Variants of a nanobody designed against a Flavobacterium DUF7738 domain-containing protein

Target, the DUF7738 domain-containing protein: MKKFILLLLIAFSTSFYAQENTRVEFNKNSELMINASIINNETTFTKFVEIVGGQPELIKESKNGVKTYFYSKNGLVFKTNKDKLTMIGFNYNWDGDKSFPNTTFTGVVVIGTVQLDTNTTKEFMKKNDFLTFDNLFLELFAAKSKNTVIMVGYKNDKITQLGFEFQ

Starting nanobody, numbered sequentially along the chain: QVQLVESGGGLVQAGGSLRLSCTASGYTDSIKAMAWYRQAPGKERELVAAISDDGITSYADSVKGRFTISRDNTKNTVSLQMDSLKPEDTAVYYCNARESTGLFSDGRQFWGQGTQVTVSS

In silico complex, binder last:
């Protein structure tokens, strides 16, 4: 009886902790980690859900078979092609782009030593020491680190969304 | 389908001006932004200037203060006023239109055939 109660509390605590403290890190070795697990172009839907600790609320499929998974309450979106992760996206200040949830990401993102939030500016992003962001189009910027493209959008000099694309 | 037709290219001496124009026709209601790109011989195609349907603009650093992008909403026409031209501005200039401006570009892009701009010293 006490062992079953302890197991339930441990399982509940583990799930609850993962949801509230989702931590995303991108380091100088071009590794993207979520909750200390490496995320890359071999990550499946099932593995991604296990790492994040919850199911997406909405799934969309395009005519070319790409699936987009929305964590609509958590400001998180990801895409797969043939059940392999291709992109992860985080919303901060929603600007009407329906490719993202309109909620702010509920976890923490760190790129090198730079922690992002809704007040992140272009100038603040320059404080990293290993990424060079180039203007792609309008207020959209990108940096490449080995096989990963990091994309950042701005409006009124505040971050709108952050994205990682695996090549 | 969307078709893009450029005009206004030509030969001009350094320090001179040109005005490029691009008109979009066809099913244009879905276009969210238009832009000018250029490609010089032996170089990659590069963004020169862009304008969104709500009037947000951006420019390459090499053309800021010399080039101005503008749009006529009623005719789906984008223009590039190019002042203080330099020999390094010599390139084929391409008009571009997009159905999306977001990080995950799910919409279509359309390209014109290009117009030559040559700036002599």

All structures and binding outcomes described here were predicted by computation, and none was measured.

1. The binder carrying S to R at position 52, F to S at 104 and D to N at 106 was predicted to fall far short of the starting design, the initial baseline. In the baseline's CDR3, F104 lay against target K79, M87, I88, G89, F100 and M151, and D106 formed a salt bridge with target K79. S52, in CDR2, only grazed target L138. The variant could not be placed reliably on the target. Losing the aromatic ring or the charge pair could explain this, but the changes were not separated.

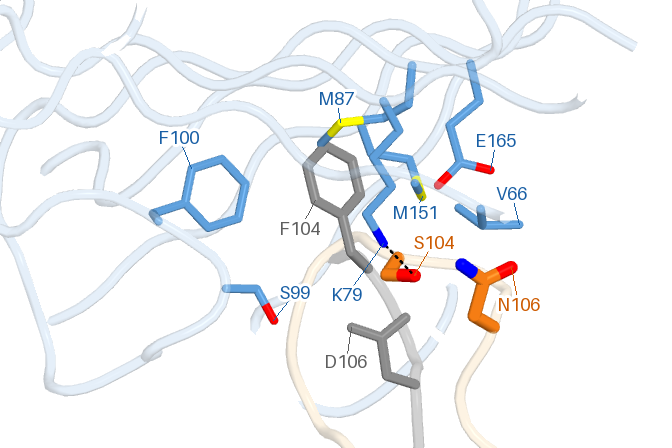
F to S at 104 and D to N at 106 near target K79, M87, F100 and M151, with old side chains gray, new ones orange and target residues blue. Dashes in these pictures mark polar contacts in a single prediction; a bond that most other predictions lack is treated as absent in the text.

2. The predicted effect of I to V at position 56, L to D at 103 and F to I at 104 was strongly detrimental. Binder I56 had been marginal to the interface, whereas L103 had nestled among target F100, L140, M151, V152, Q161 and L162. No dependable binding mode emerged. A carboxylate is costly to bury in such nonpolar surroundings, although the neighboring ring was removed at the same time.

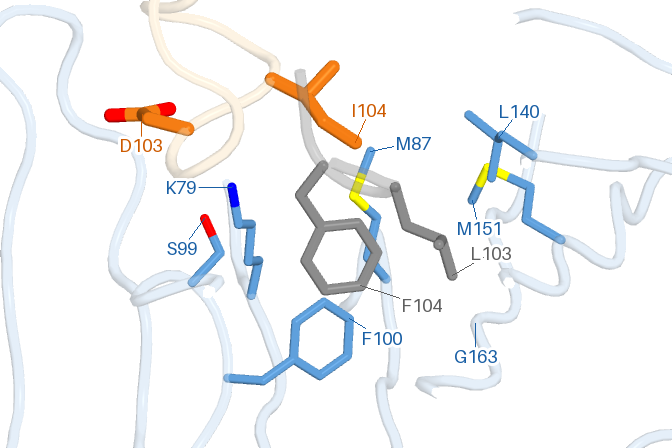
L to D at 103 and F to I at 104, overlaid on the earlier pose near target M87, F100, L140 and M151.

3. Changing S to F at position 58 gave a weaker predicted binder. This CDR2 serine had touched target L138 and hydrogen-bonded to its backbone. Phenylalanine reached target N135, L138 and E139 but could not make that bond, and binder F104 lost contact with target M151. The broader packing apparently did not compensate for the polar interaction.

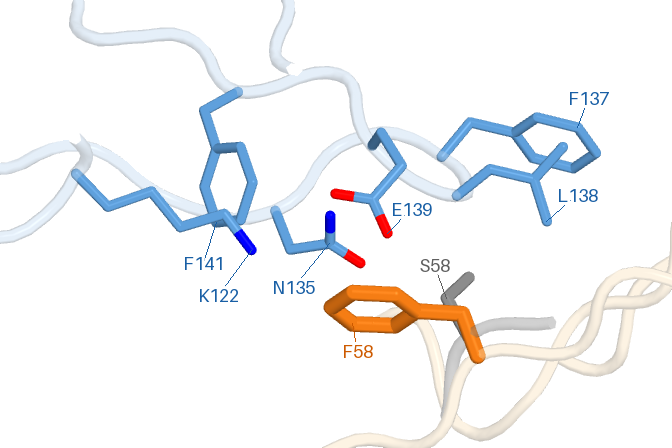
S to F at 58, beside target N135, F137, L138 and E139.

4. Between the baseline and the variant with R to G at position 98, the predictions favored the baseline by a wide margin. Binder R98, in CDR3, had rested against the ring of target F137. With glycine, the position of the nanobody became uncertain. Removing the side chain may have both uncovered that ring and loosened CDR3.

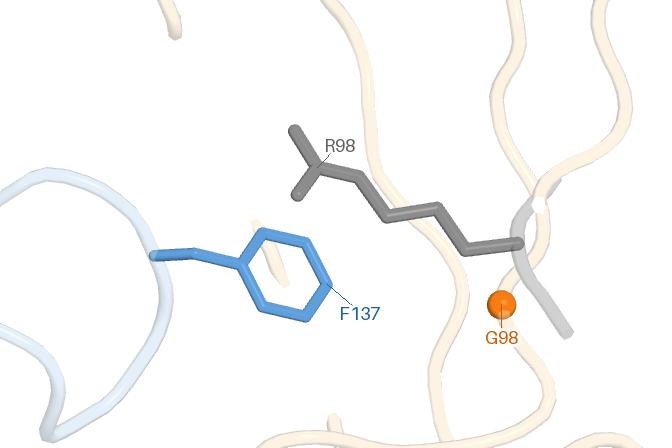
R to G at 98, next to target F137.

5. The binder carrying F to L at position 104 underperformed the baseline in predicted binding. Leucine still met target M87 and F100, and hydrogen bonds involving backbone atoms appeared with target K79 and S99. However, the packing against target I88, G89 and M151 was gone, suggesting that a smaller, branched side chain filled this site less well than a flat ring.

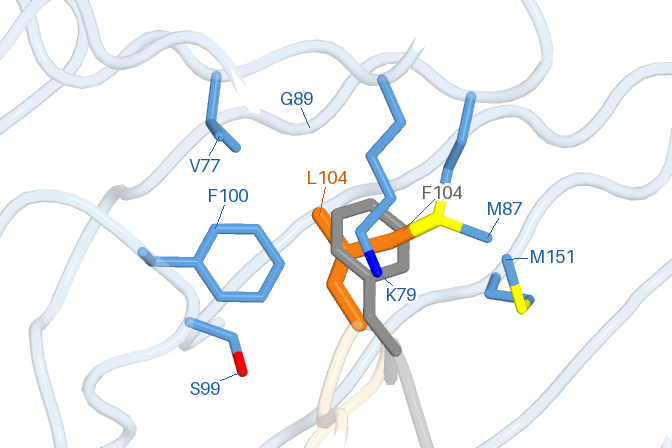
F to L at 104, among target K79, M87, G89, S99, F100 and M151.

6. The modelled effect of R to N at position 98 was unfavorable. Where arginine had lain against target F137, asparagine made no consistent contact with the target. The shorter amide probably lacked the reach to cover the ring.

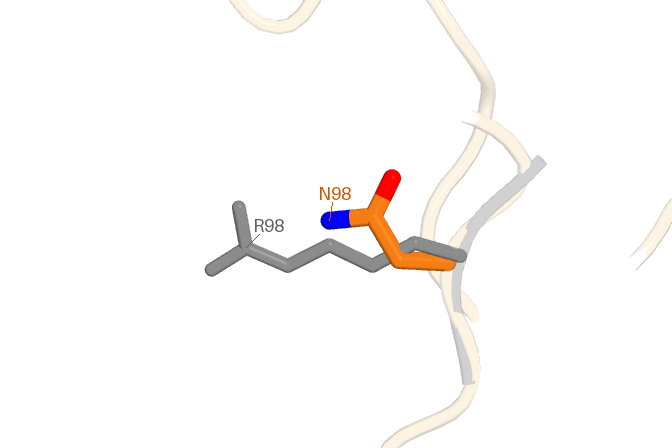
R to N at 98, with the old binder overlaid on the new pose and no target residue close enough to draw.

7. With D to S at position 29, S to T at 58 and L to G at 103, the nanobody became a much weaker predicted binder. Binder D29, in CDR1, had no stable target contact, but S58 had bonded to target L138 and L103 had occupied the hydrophobic site by target L140 and M151. No convincing complex was obtained. Emptying that site was a plausible cause, though it was not tested alone.

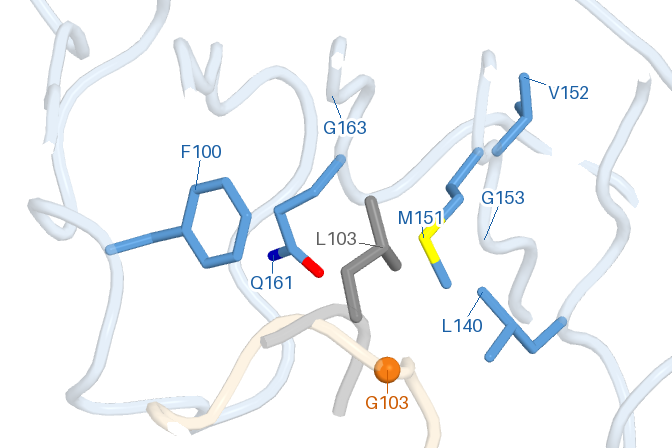
L to G at 103, near target F100, L140, M151, V152 and Q161.

8. Of the baseline and the variant with S to G at position 52, neither was clearly the better predicted binder. Both residues only brushed target L138, so the serine side chain seemed to contribute little. The baseline was retained.

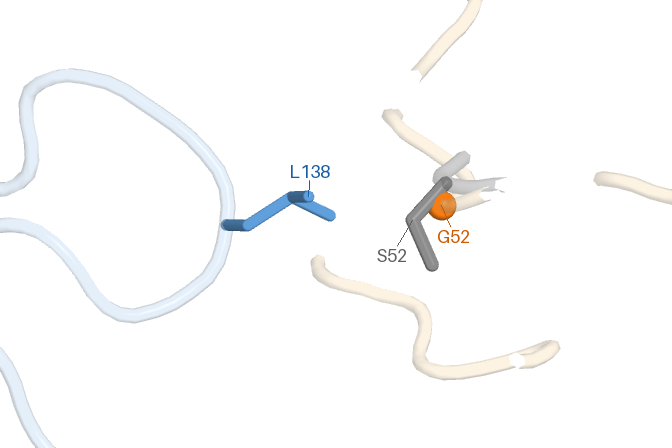
S to G at 52, beside target L138.

9. The binder carrying L to M at position 103 was predicted to outperform the baseline, and it became the new baseline. Methionine touched the same target residues as leucine: F100, L140, M151, V152, Q161 and L162. The contacts therefore did not explain the gain, although a flexible, unbranched hydrophobic chain may have fitted the site more closely.

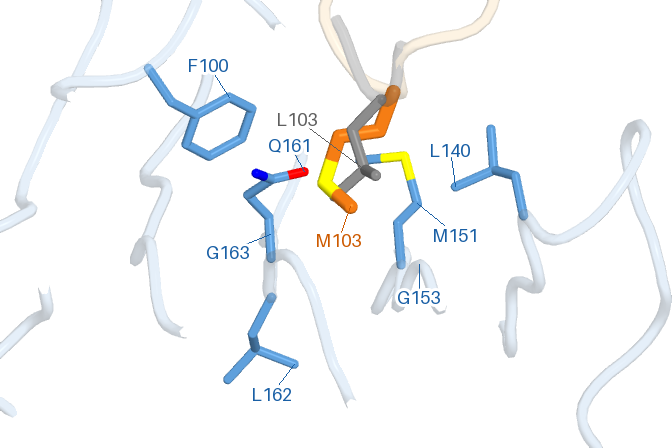
L to M at 103, among target F100, L140, M151, Q161 and L162.

10. The computed effect of R to L at position 98 was severely detrimental. Leucine itself still contacted target F137, but binder A33 and A35 in CDR1 and T101 in CDR3 all lost their hold on that ring. Added packing of binder D54 on target K155 and of binder F104 on target K79 did not make up for this. Arginine thus seemed to support the whole arrangement around F137 in a way that hydrophobicity alone could not.

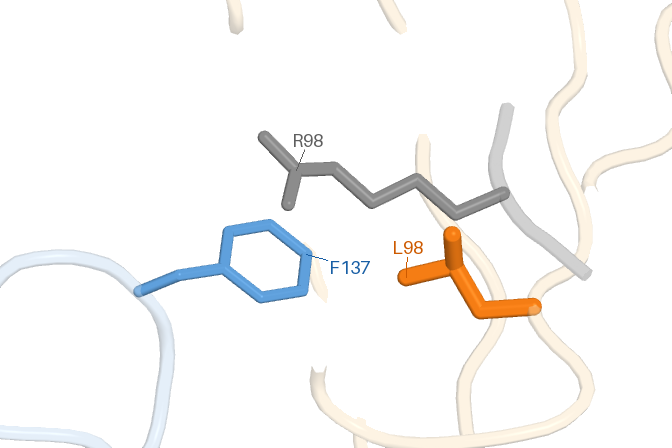
R to L at 98, next to target F137.

11. Introducing A to K at position 50, I to Y at 51 and F to I at 104 left a far weaker predicted binder, with no trustworthy pose. In CDR2, A50 had sat against target F137 and L138, while I51 had scarcely reached L138. A long, charged lysine could have crowded that nonpolar contact, and isoleucine lacked the ring of binder F104. Their separate effects remained unknown.

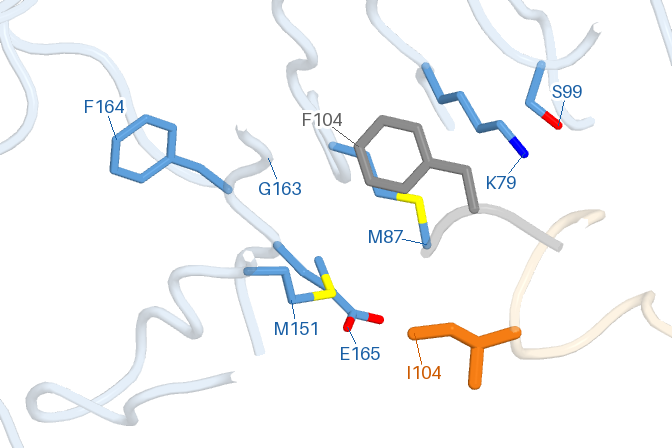
F to I at 104, overlaid on the earlier pose near target K79, M87, M151 and G163.

12. Between the baseline, now containing M103, and its variant with F to L at position 104, the baseline was by far the better predicted binder. Leucine touched target M87, S99 and F100 and formed a backbone hydrogen bond with K79, but again gave up target I88, G89 and M151. As in variant 5, the smaller side chain appeared to underfill the site.

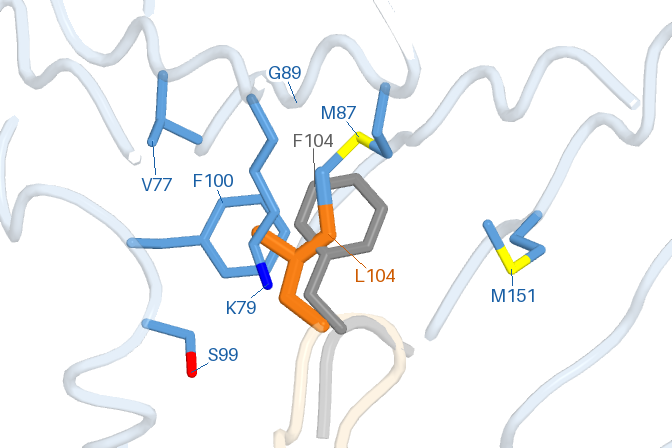
F to L at 104 in the M103 background, among target K79, M87, S99, F100 and M151.

13. The binder carrying I to E at position 56, T to N at 57 and G to E at 102 surpassed the baseline in predicted binding, and all three changes were carried forward. Binder E56 packed against target L138, which isoleucine had only skimmed, while position 57 remained peripheral. Binder E102 contacted target D97 more fully than glycine had, despite the expected repulsion between their negative charges. Binder M103 gained a backbone hydrogen bond with target D97 but lost target L162, and framework Y37 bonded to the backbone of target L136. These new bonds may have outweighed the repulsion, but no single change could be credited.

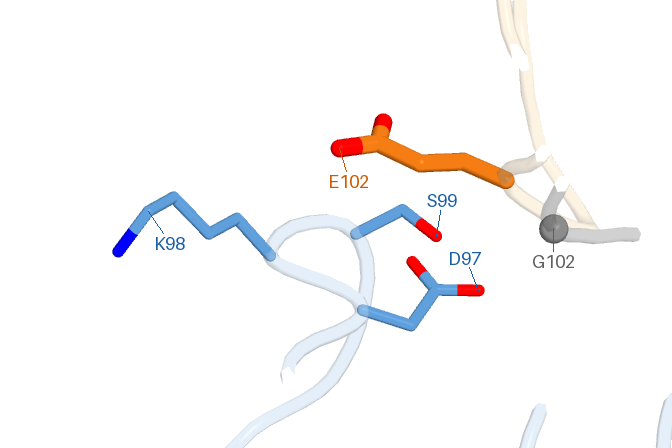
G to E at 102, near target D97, K98 and S99.

14. The effect of F to R at position 104 on predicted binding was strongly adverse. In the new baseline, this phenylalanine lay against target V77, M87, I88, G89, F100, M151 and G163, with a backbone hydrogen bond to K79. Arginine yielded no well-defined complex, probably because its positive charge suited neither the nonpolar surface nor the nearby target K79.

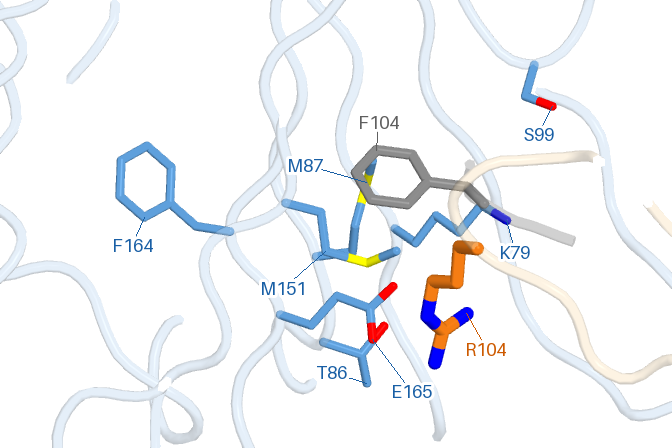
F to R at 104, near target K79, M87, M151 and E165.

15. Substituting S to T at position 52, R to S at 98 and F to Y at 104 produced a much weaker predicted binder. Binder T52 made no lasting target contact, while S98 still touched target F137. Tyrosine kept target M87, F100, M151 and G163 but lost V77, I88, G89 and the bond to K79. Binder A50 also parted from target F137, and binder E56 from target L138. The added hydroxyl at 104 may have fitted poorly, but the loss of arginine could equally have been responsible.

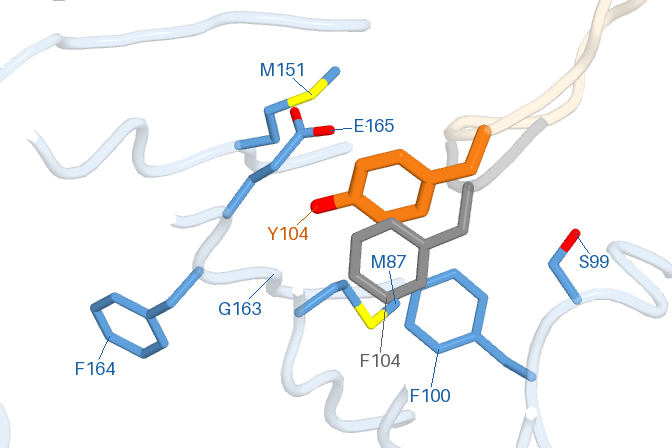
F to Y at 104, among target M87, F100, M151 and G163.

16. Of the baseline and the variant with A to L at position 35, R to K at 98 and F to W at 104, the baseline was the better predicted binder. Binder L35 and K98 both contacted target F137, yet binder A33 and A50 no longer did, and binder E56 left target L138. Tryptophan retained much of the phenylalanine's packing but lost target M151, G163 and the hydrogen bond to K79. The added bulk may have shifted the fit, though no change was isolated.

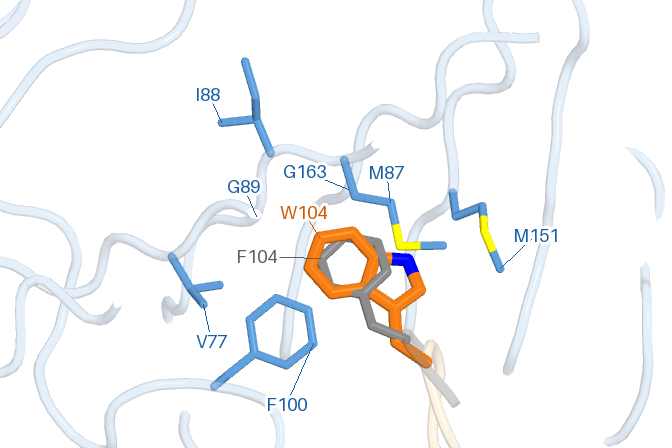
F to W at 104, among target V77, M87, I88, G89, F100 and M151.

Variant 13 was the best design overall and was predicted to bind far better than the starting nanobody. It combined L to M at position 103 with I to E at 56, T to N at 57 and G to E at 102.

Final nanobody: QVQLVESGGGLVQAGGSLRLSCTASGYTDSIKAMAWYRQAPGKERELVAAISDDGENSYADSVKGRFTISRDNTKNTVSLQMDSLKPEDTAVYYCNARESTEMFSDGRQFWGQGTQVTVSS

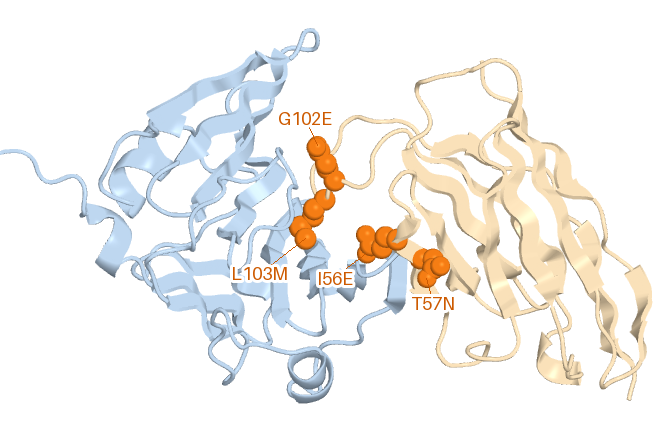
The whole final complex, with the target pale blue, the binder pale orange and side chains that differ from the start shown as orange spheres.

Overall, the predictions favored a binder that engaged two largely nonpolar regions of this target. On the surface formed by target M87, F100, L140 and M151, they favored methionine over leucine at binder position 103 and phenylalanine at 104. Leucine and arginine at 104 each weakened predicted binding on their own, and no combination that replaced this ring, or put aspartate or glycine at 103, matched its baseline.

Around target F137 and L138, the favored arrangement had small alanines at binder positions 33, 35 and 50, together with L47, T101 and especially R98, for which glycine, asparagine and leucine were all poorer. A small hydrogen-bonding residue was preferred to a bulky ring at 58, while position 52 tolerated glycine. E56, N57 and E102 were supported only as a set. The predictions argued against burying charge in the CDR3 contact site, shrinking its hydrophobic side chains, or disturbing the close fit around target F137.